# Nanobody mutations against the ribonuclease P protein component

The target was the ribonuclease P protein component from Blochmannia.

Target sequence: MNRKFLPKRARLLNLNEFIFVFQKPERVKTTGITLFSRSNRLGYPRIGLAISKKYVKYAHERNRIKRHIRETFRTCQHNLLAKDFVLTIRSKEIIYYKNKTLIQELEKLWYHHLC

Starting nanobody (VHH, numbered sequentially along the chain): EVQLVESGGGLVQPGGSLRLSCAASGRPVSDLVMAWYRQAPGKGRELVAGIISARKTFYADSVKGRFTISRDNAKNTLYLQMNSLRPEDTAVYYCAAADKEDLLMLLLGDETDVYWGQGTLVTVSS

Every structure and binding effect below was computed rather than measured.

## L108A

Basically, L108A pushed predicted binding sharply upward from the starting design. With leucine at this CDR3 position, the nanobody had no reliable placement on the target. With alanine it docked, and the small methyl group sat against target F22 and F36. The likely reading is that these aromatic rings left too little room for leucine. This mutant became the current lead.

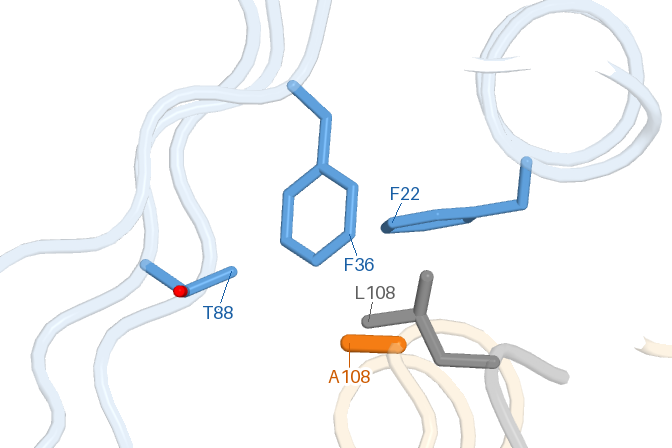
L108A beside target F22, F36 and T88, with the old side chain in gray, the new one in orange and target residues in blue. In every panel, a dashed line is a polar contact in that particular model; a bond that most other predictions lack is treated as absent in the text.

## M105S

Following M105S, predicted affinity stayed about level with the current lead. The CDR3 methionine had rested against target A50, S52 and T88, whereas serine hydrogen-bonded to target R90. Elsewhere, binder L47 met target F22, and binder K56 hydrogen-bonded to target N16. These gains may have offset the lost packing, and the lead kept M105.

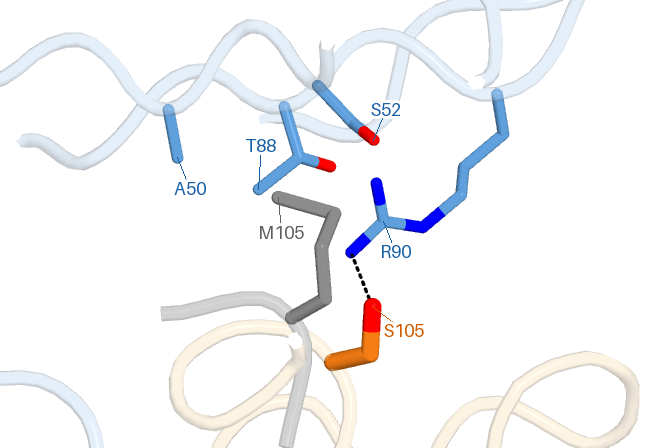
M105S with target A50, S52, T88 and R90.

## L103F

L103F seemed to leave modelled affinity intact. Leucine and phenylalanine at this CDR3 position both leaned on target L15, so the larger ring apparently fitted without finding anything more to hold. The mutation was not kept.

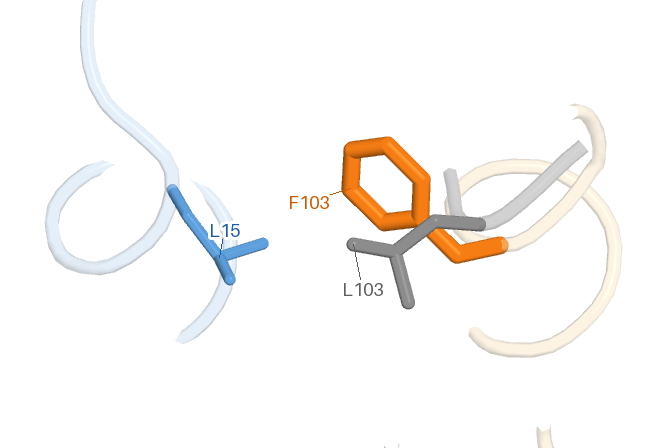
L103F next to target L15.

## G109E+D113W

The predicted grip of the G109E+D113W mutant loosened dramatically, and it could no longer be placed reliably on the target. In the current lead's CDR3, G109 had no consistent partner, but D113 hydrogen-bonded to target S52, lay against target K54 and Y55, and formed a salt bridge with that lysine. Tryptophan removed the acid, while glutamate put bulk and charge where there had been no side chain. Either could have done the damage, and both were dropped.

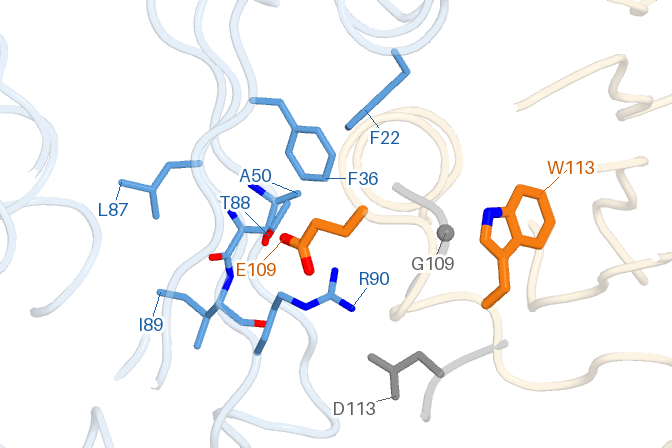
G109E+D113W laid onto the earlier design's pose, with target residues including F22, F36, A50, T88 and R90.

## M105D

In this binder, M105D did not appreciably alter computed binding. Aspartate exchanged methionine's packing for salt bridges to target K54 and R90. As with serine, binder L47 and K56 picked up target F22 and N16, though here binder I52 lost target L15. Charge pairing on this basic patch looked like an even trade for hydrophobic contact, and the current lead stood.

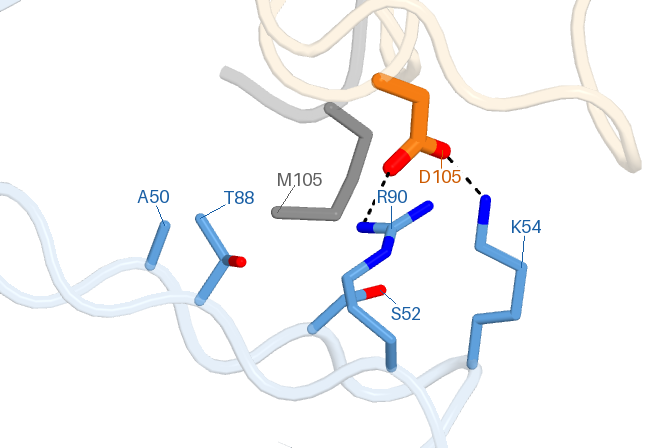
M105D among target A50, S52, K54, T88 and R90.

## L104F

The model suggested that L104F hindered recognition of the target. Both side chains at this CDR3 position touched target F18, on a helix, and target A50, on a strand. The mutant even gained the contacts from binder L47 and K56 to target F22 and N16, so contacts alone did not explain the drop. Perhaps a flat, rigid ring fitted the space less well. Leucine stayed.

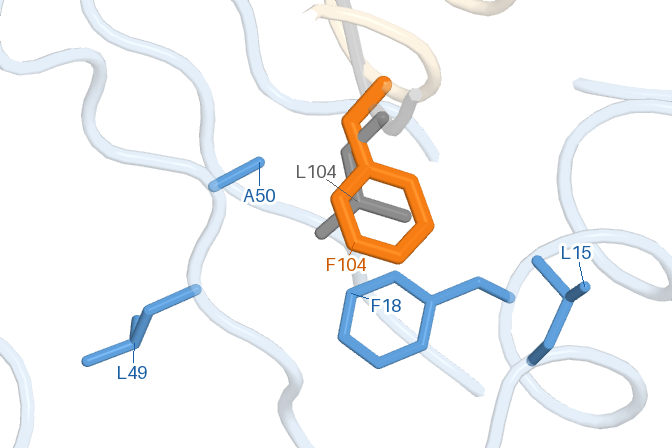
L104F with target L15, F18, L49 and A50.

## F58V+L104W

F58V+L104W basically drove predicted binding steeply downward. In CDR2, V58 retained phenylalanine's contact with target I19 and added target L15. In CDR3, W104 reached target L15 and F22 as well as F18 and A50.

However, the whole binder shifted. Its Y59 lost a backbone hydrogen bond to target Q23, its L103 left target L15, and its M105 traded target A50 for R90. Tryptophan may have wedged the surfaces out of register, though its effect could not be separated from the valine's. Neither was kept.

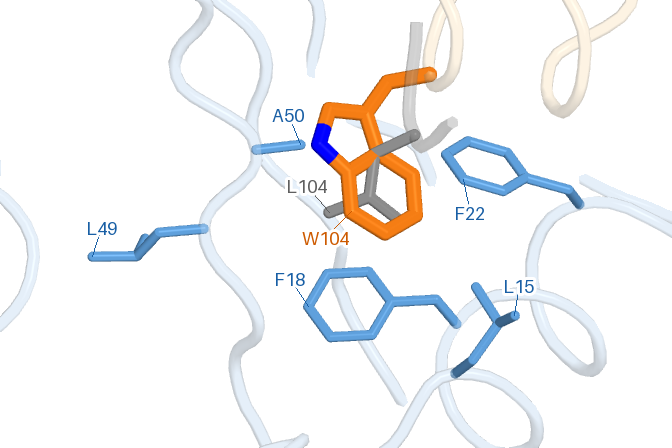
L104W with target L15, F18, F22, L49 and A50.

## L103Y

With the current lead as reference, modelled affinity was maintained after L103Y. Tyrosine lay against target L15 just as leucine had. Binder D113 gained a salt bridge to target R90 while binder Y59 lost its backbone hydrogen bond to target Q23, changes that may have cancelled. The lead was unchanged.

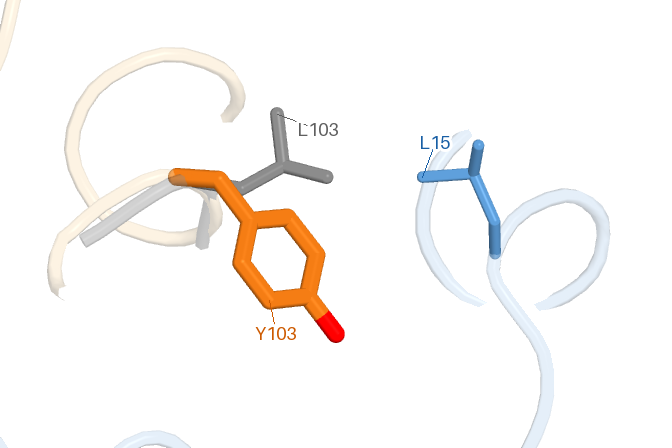
L103Y beside target L15.

## A108I

A108I seemed to diminish predicted affinity. Isoleucine still touched target F22 and F36, but binder M105 came away from target T88, and binder T112 lost its hydrogen bond to target Y55. The branched side chain probably nudged the surrounding CDR3 outward, so alanine was retained.

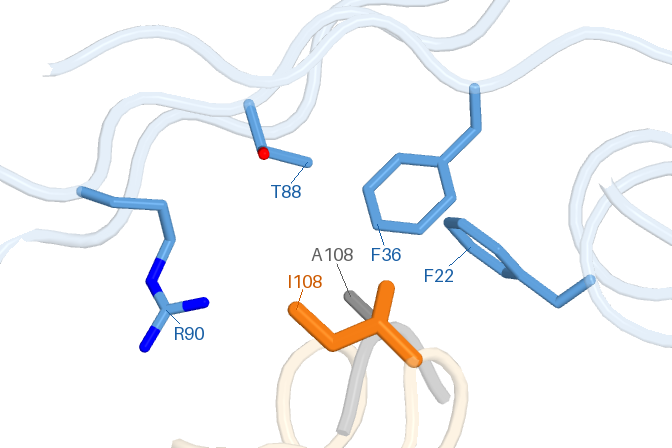
A108I with target F22, F36, T88 and R90.

## M105V

The computed grip of the M105V mutant loosened. Valine gave up methionine's contacts with target A50, S52 and T88 and found no lasting replacement, while the hydrogen bond from binder T112 to target Y55 also disappeared. Valine was presumably too short to pack like methionine and, unlike serine or aspartate, had no polar group to offer target R90. It was not adopted.

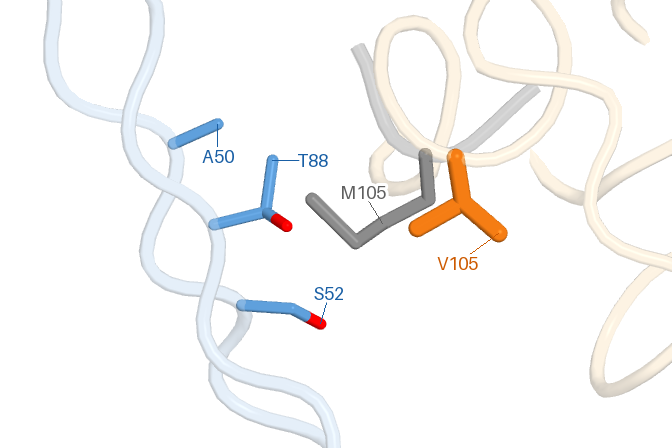
M105V near target A50, S52 and T88.

## L103V

In this binder, L103V boosted predicted binding. Valine only grazed target L15, where leucine had packed, but new contacts formed between binder I52 and target I19, binder F58 and target Q23, and binder T112 and target Y55. Meanwhile, binder M105 lost target T88, and binder D110 lost a salt bridge to target R90.

The shorter side chain may have let the binder settle differently. Since larger rings had been tolerated here, simple relief of crowding was an incomplete explanation. The mutant, carrying L103V+L108A, became the current lead.

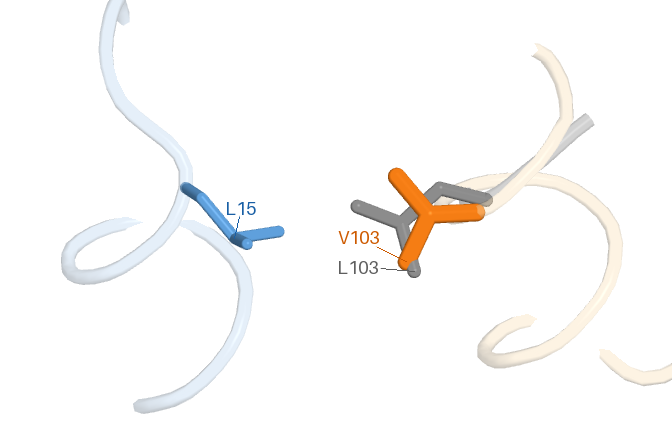
L103V next to target L15.

## F58L

The model suggested that F58L had little effect on recognition. The CDR2 phenylalanine had spanned I19, F22 and Q23 on the target helix, while leucine reached only I19. A new backbone hydrogen bond between binder R45 and target R27 may have compensated. The current lead kept F58.

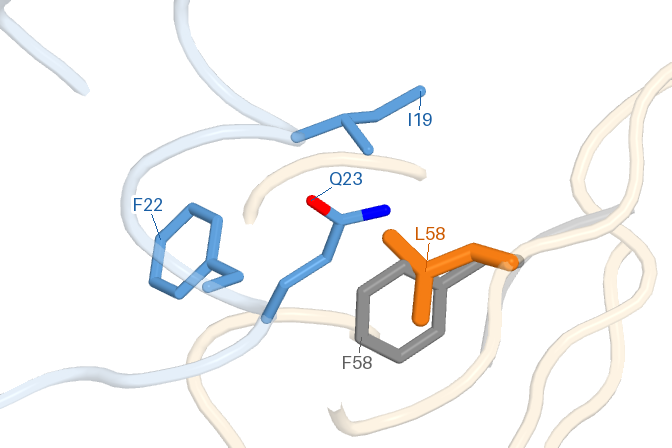
F58L with target I19, F22 and Q23.

## Y59N+D113T

Basically, Y59N+D113T sent predicted binding far upward. In CDR2, Y59 had only brushed target Q23, and N59 had no regular partner. In CDR3, T113 gave up aspartate's hydrogen bond to target S52, stayed against target K54 and added target Y55.

Further away, binder framework residues A60 and D61 engaged target Q23, through packing and a backbone hydrogen bond respectively, and binder E101 formed a salt bridge with target K54. These gains apparently outweighed the loss of binder I52's contact with target I19, binder F58's with target Q23, and binder D61's salt bridge to target R38. Neither mutation was tested alone, so the credit went to the pair, and both entered the current lead.

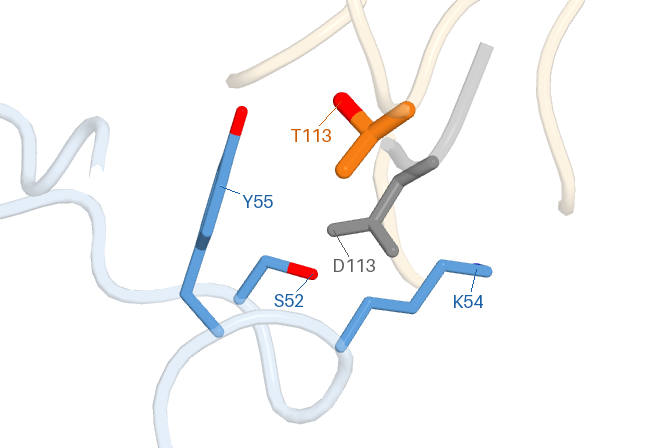
D113T with target S52, K54 and Y55.

## K56L+A108M

Following K56L+A108M, computed affinity fell far below that of the current lead. CDR2 position 56 merely swapped a glancing contact with target N16 for one with target L15. M108 kept alanine's partners, target F22 and F36, and stretched to target T88 and R90. Yet binder A60 and D61 let go of target Q23, and binder E101 lost target K54. Bulk at 108 was a plausible cause, although K56L could have contributed. Both were discarded.

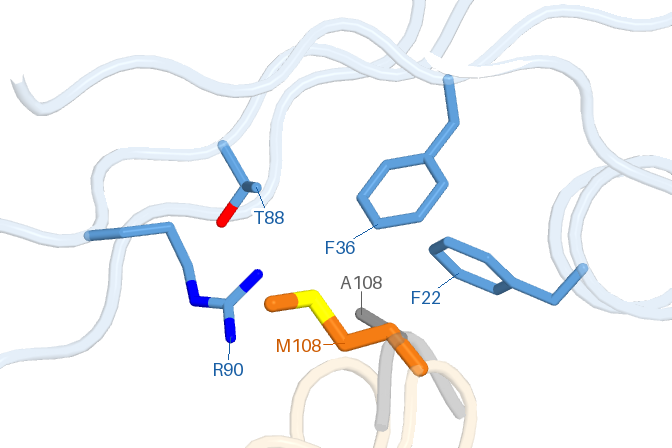
A108M with target F22, F36, T88 and R90.

## I52F+D110L

I52F+D110L appeared to lower modelled affinity. In CDR2, F52 added target I19 to isoleucine's contact with target L15. In CDR3, D110 had both hydrogen-bonded to and rested on target Y55, whereas leucine only skimmed target T88 and I89. The salt bridge from binder E101 to target K54 went too. Losing polar links to that target loop may have cost more than the ring gained, and the pair was left out.

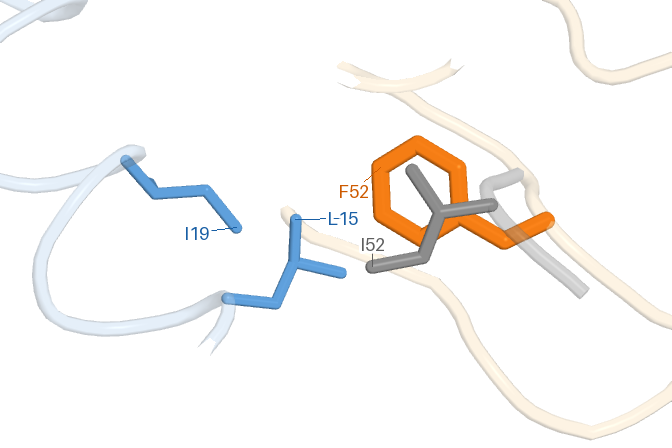
I52F beside target L15 and I19.

## K56T+T113F

The predicted grip of the K56T+T113F mutant slackened greatly. T56 lightly touched target L15, much as lysine had target N16. F113 lost threonine's contacts with target K54 and Y55 without settling anywhere else. Binder A60 and D61 again parted from target Q23, as did binder E101 from target K54. The ring may have been too large to sit beside the target loop, but neither mutation was isolated. The current lead stood.

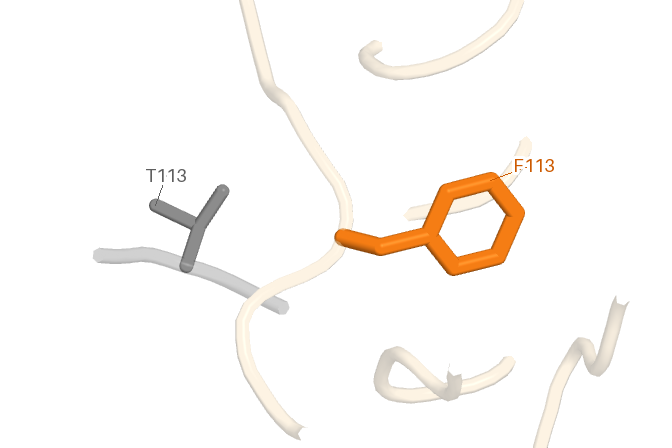
T113F with the old binder laid onto the new pose and no target residue close enough to be drawn.

## L104F in the updated background

In this binder, L104F again reduced predicted binding. Phenylalanine kept leucine's contacts with target F18 and A50 and also reached target L15, but binder V103 lost its own contact there. The ring seemed to displace a neighbour, and leucine was kept.

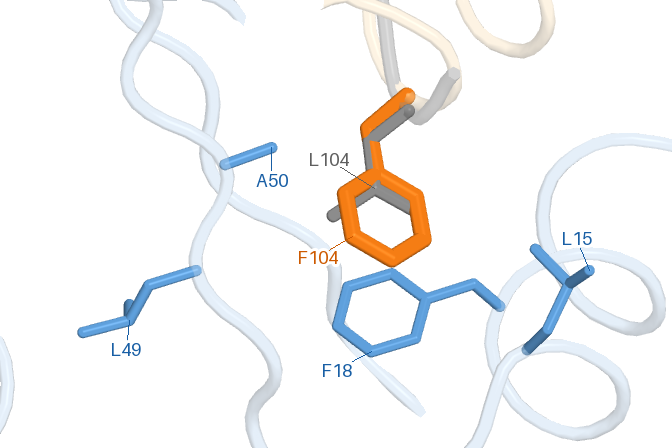
L104F among target L15, F18, L49 and A50.

## A108I in the updated background

The model suggested that A108I now severely hindered recognition. Isoleucine touched target T88 and R90 in addition to F22 and F36, but the links from binder A60 and D61 to target Q23 and from binder E101 to target K54 broke. As a single mutation, it supported the idea that bulk at 108 was enough to unseat distant contacts. Alanine stayed.

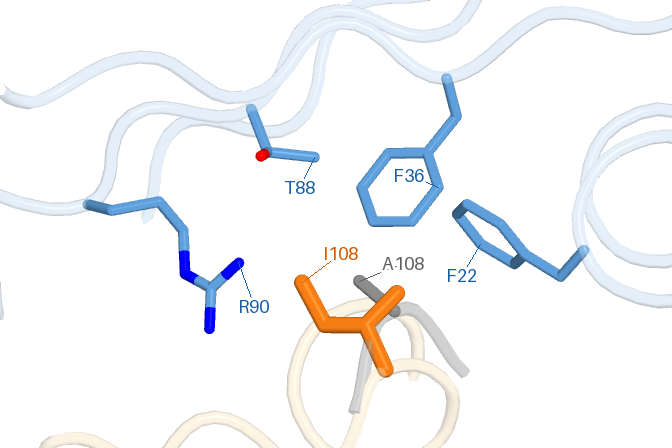
A108I among target F22, F36, T88 and R90.

## Y59N+L103V+L108A+D113T

The best design overall carried Y59N+L103V+L108A+D113T. It had a confidently modelled interface and was predicted to bind far better than the start.

Final sequence: EVQLVESGGGLVQPGGSLRLSCAASGRPVSDLVMAWYRQAPGKGRELVAGIISARKTFNADSVKGRFTISRDNAKNTLYLQMNSLRPEDTAVYYCAAADKEDVLMLLAGDETTVYWGQGTLVTVSS

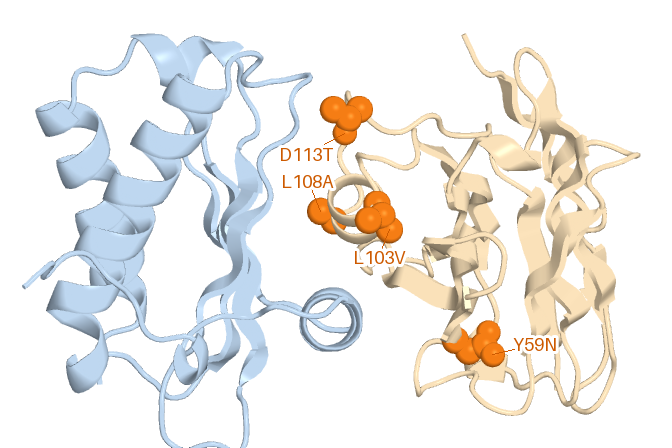
The whole final complex, with the target in pale blue, the binder in pale orange and the side chains of Y59N+L103V+L108A+D113T as orange spheres.

## What the predictions favored for this target

The predictions favored closely fitting hydrophobic side chains against the target's helix and neighbouring strands. The clearest preferences were alanine at binder 108, facing target F22 and F36, and leucine at binder 104, facing target F18 and A50. Valine did best at binder 103, beside target L15. Binder L47, I52, F58 and L107 helped cover target L15, I19 and F22, while binder A60 and D61 held target Q23.

At the target's S52, K54 and Y55 loop, the favored design used acidic and small polar residues. Binder D99, E101 and D102 paired with the lysine, binder D110 and T112 hydrogen-bonded to the tyrosine, and binder T113, introduced together with N59, lay against both. Binder position 105 accepted either methionine's long reach or a serine or aspartate able to engage target R90.

The predictions disfavored larger side chains at binder 108, aromatic rings at 104 and valine at 105. Aromatics at 113, glutamate at 109 and leucine at 110 were also suspect, though they appeared only in double mutants. A side chain that touched more of the target often came with weaker predicted binding, so each local gain had to be weighed against what the rest of the interface lost.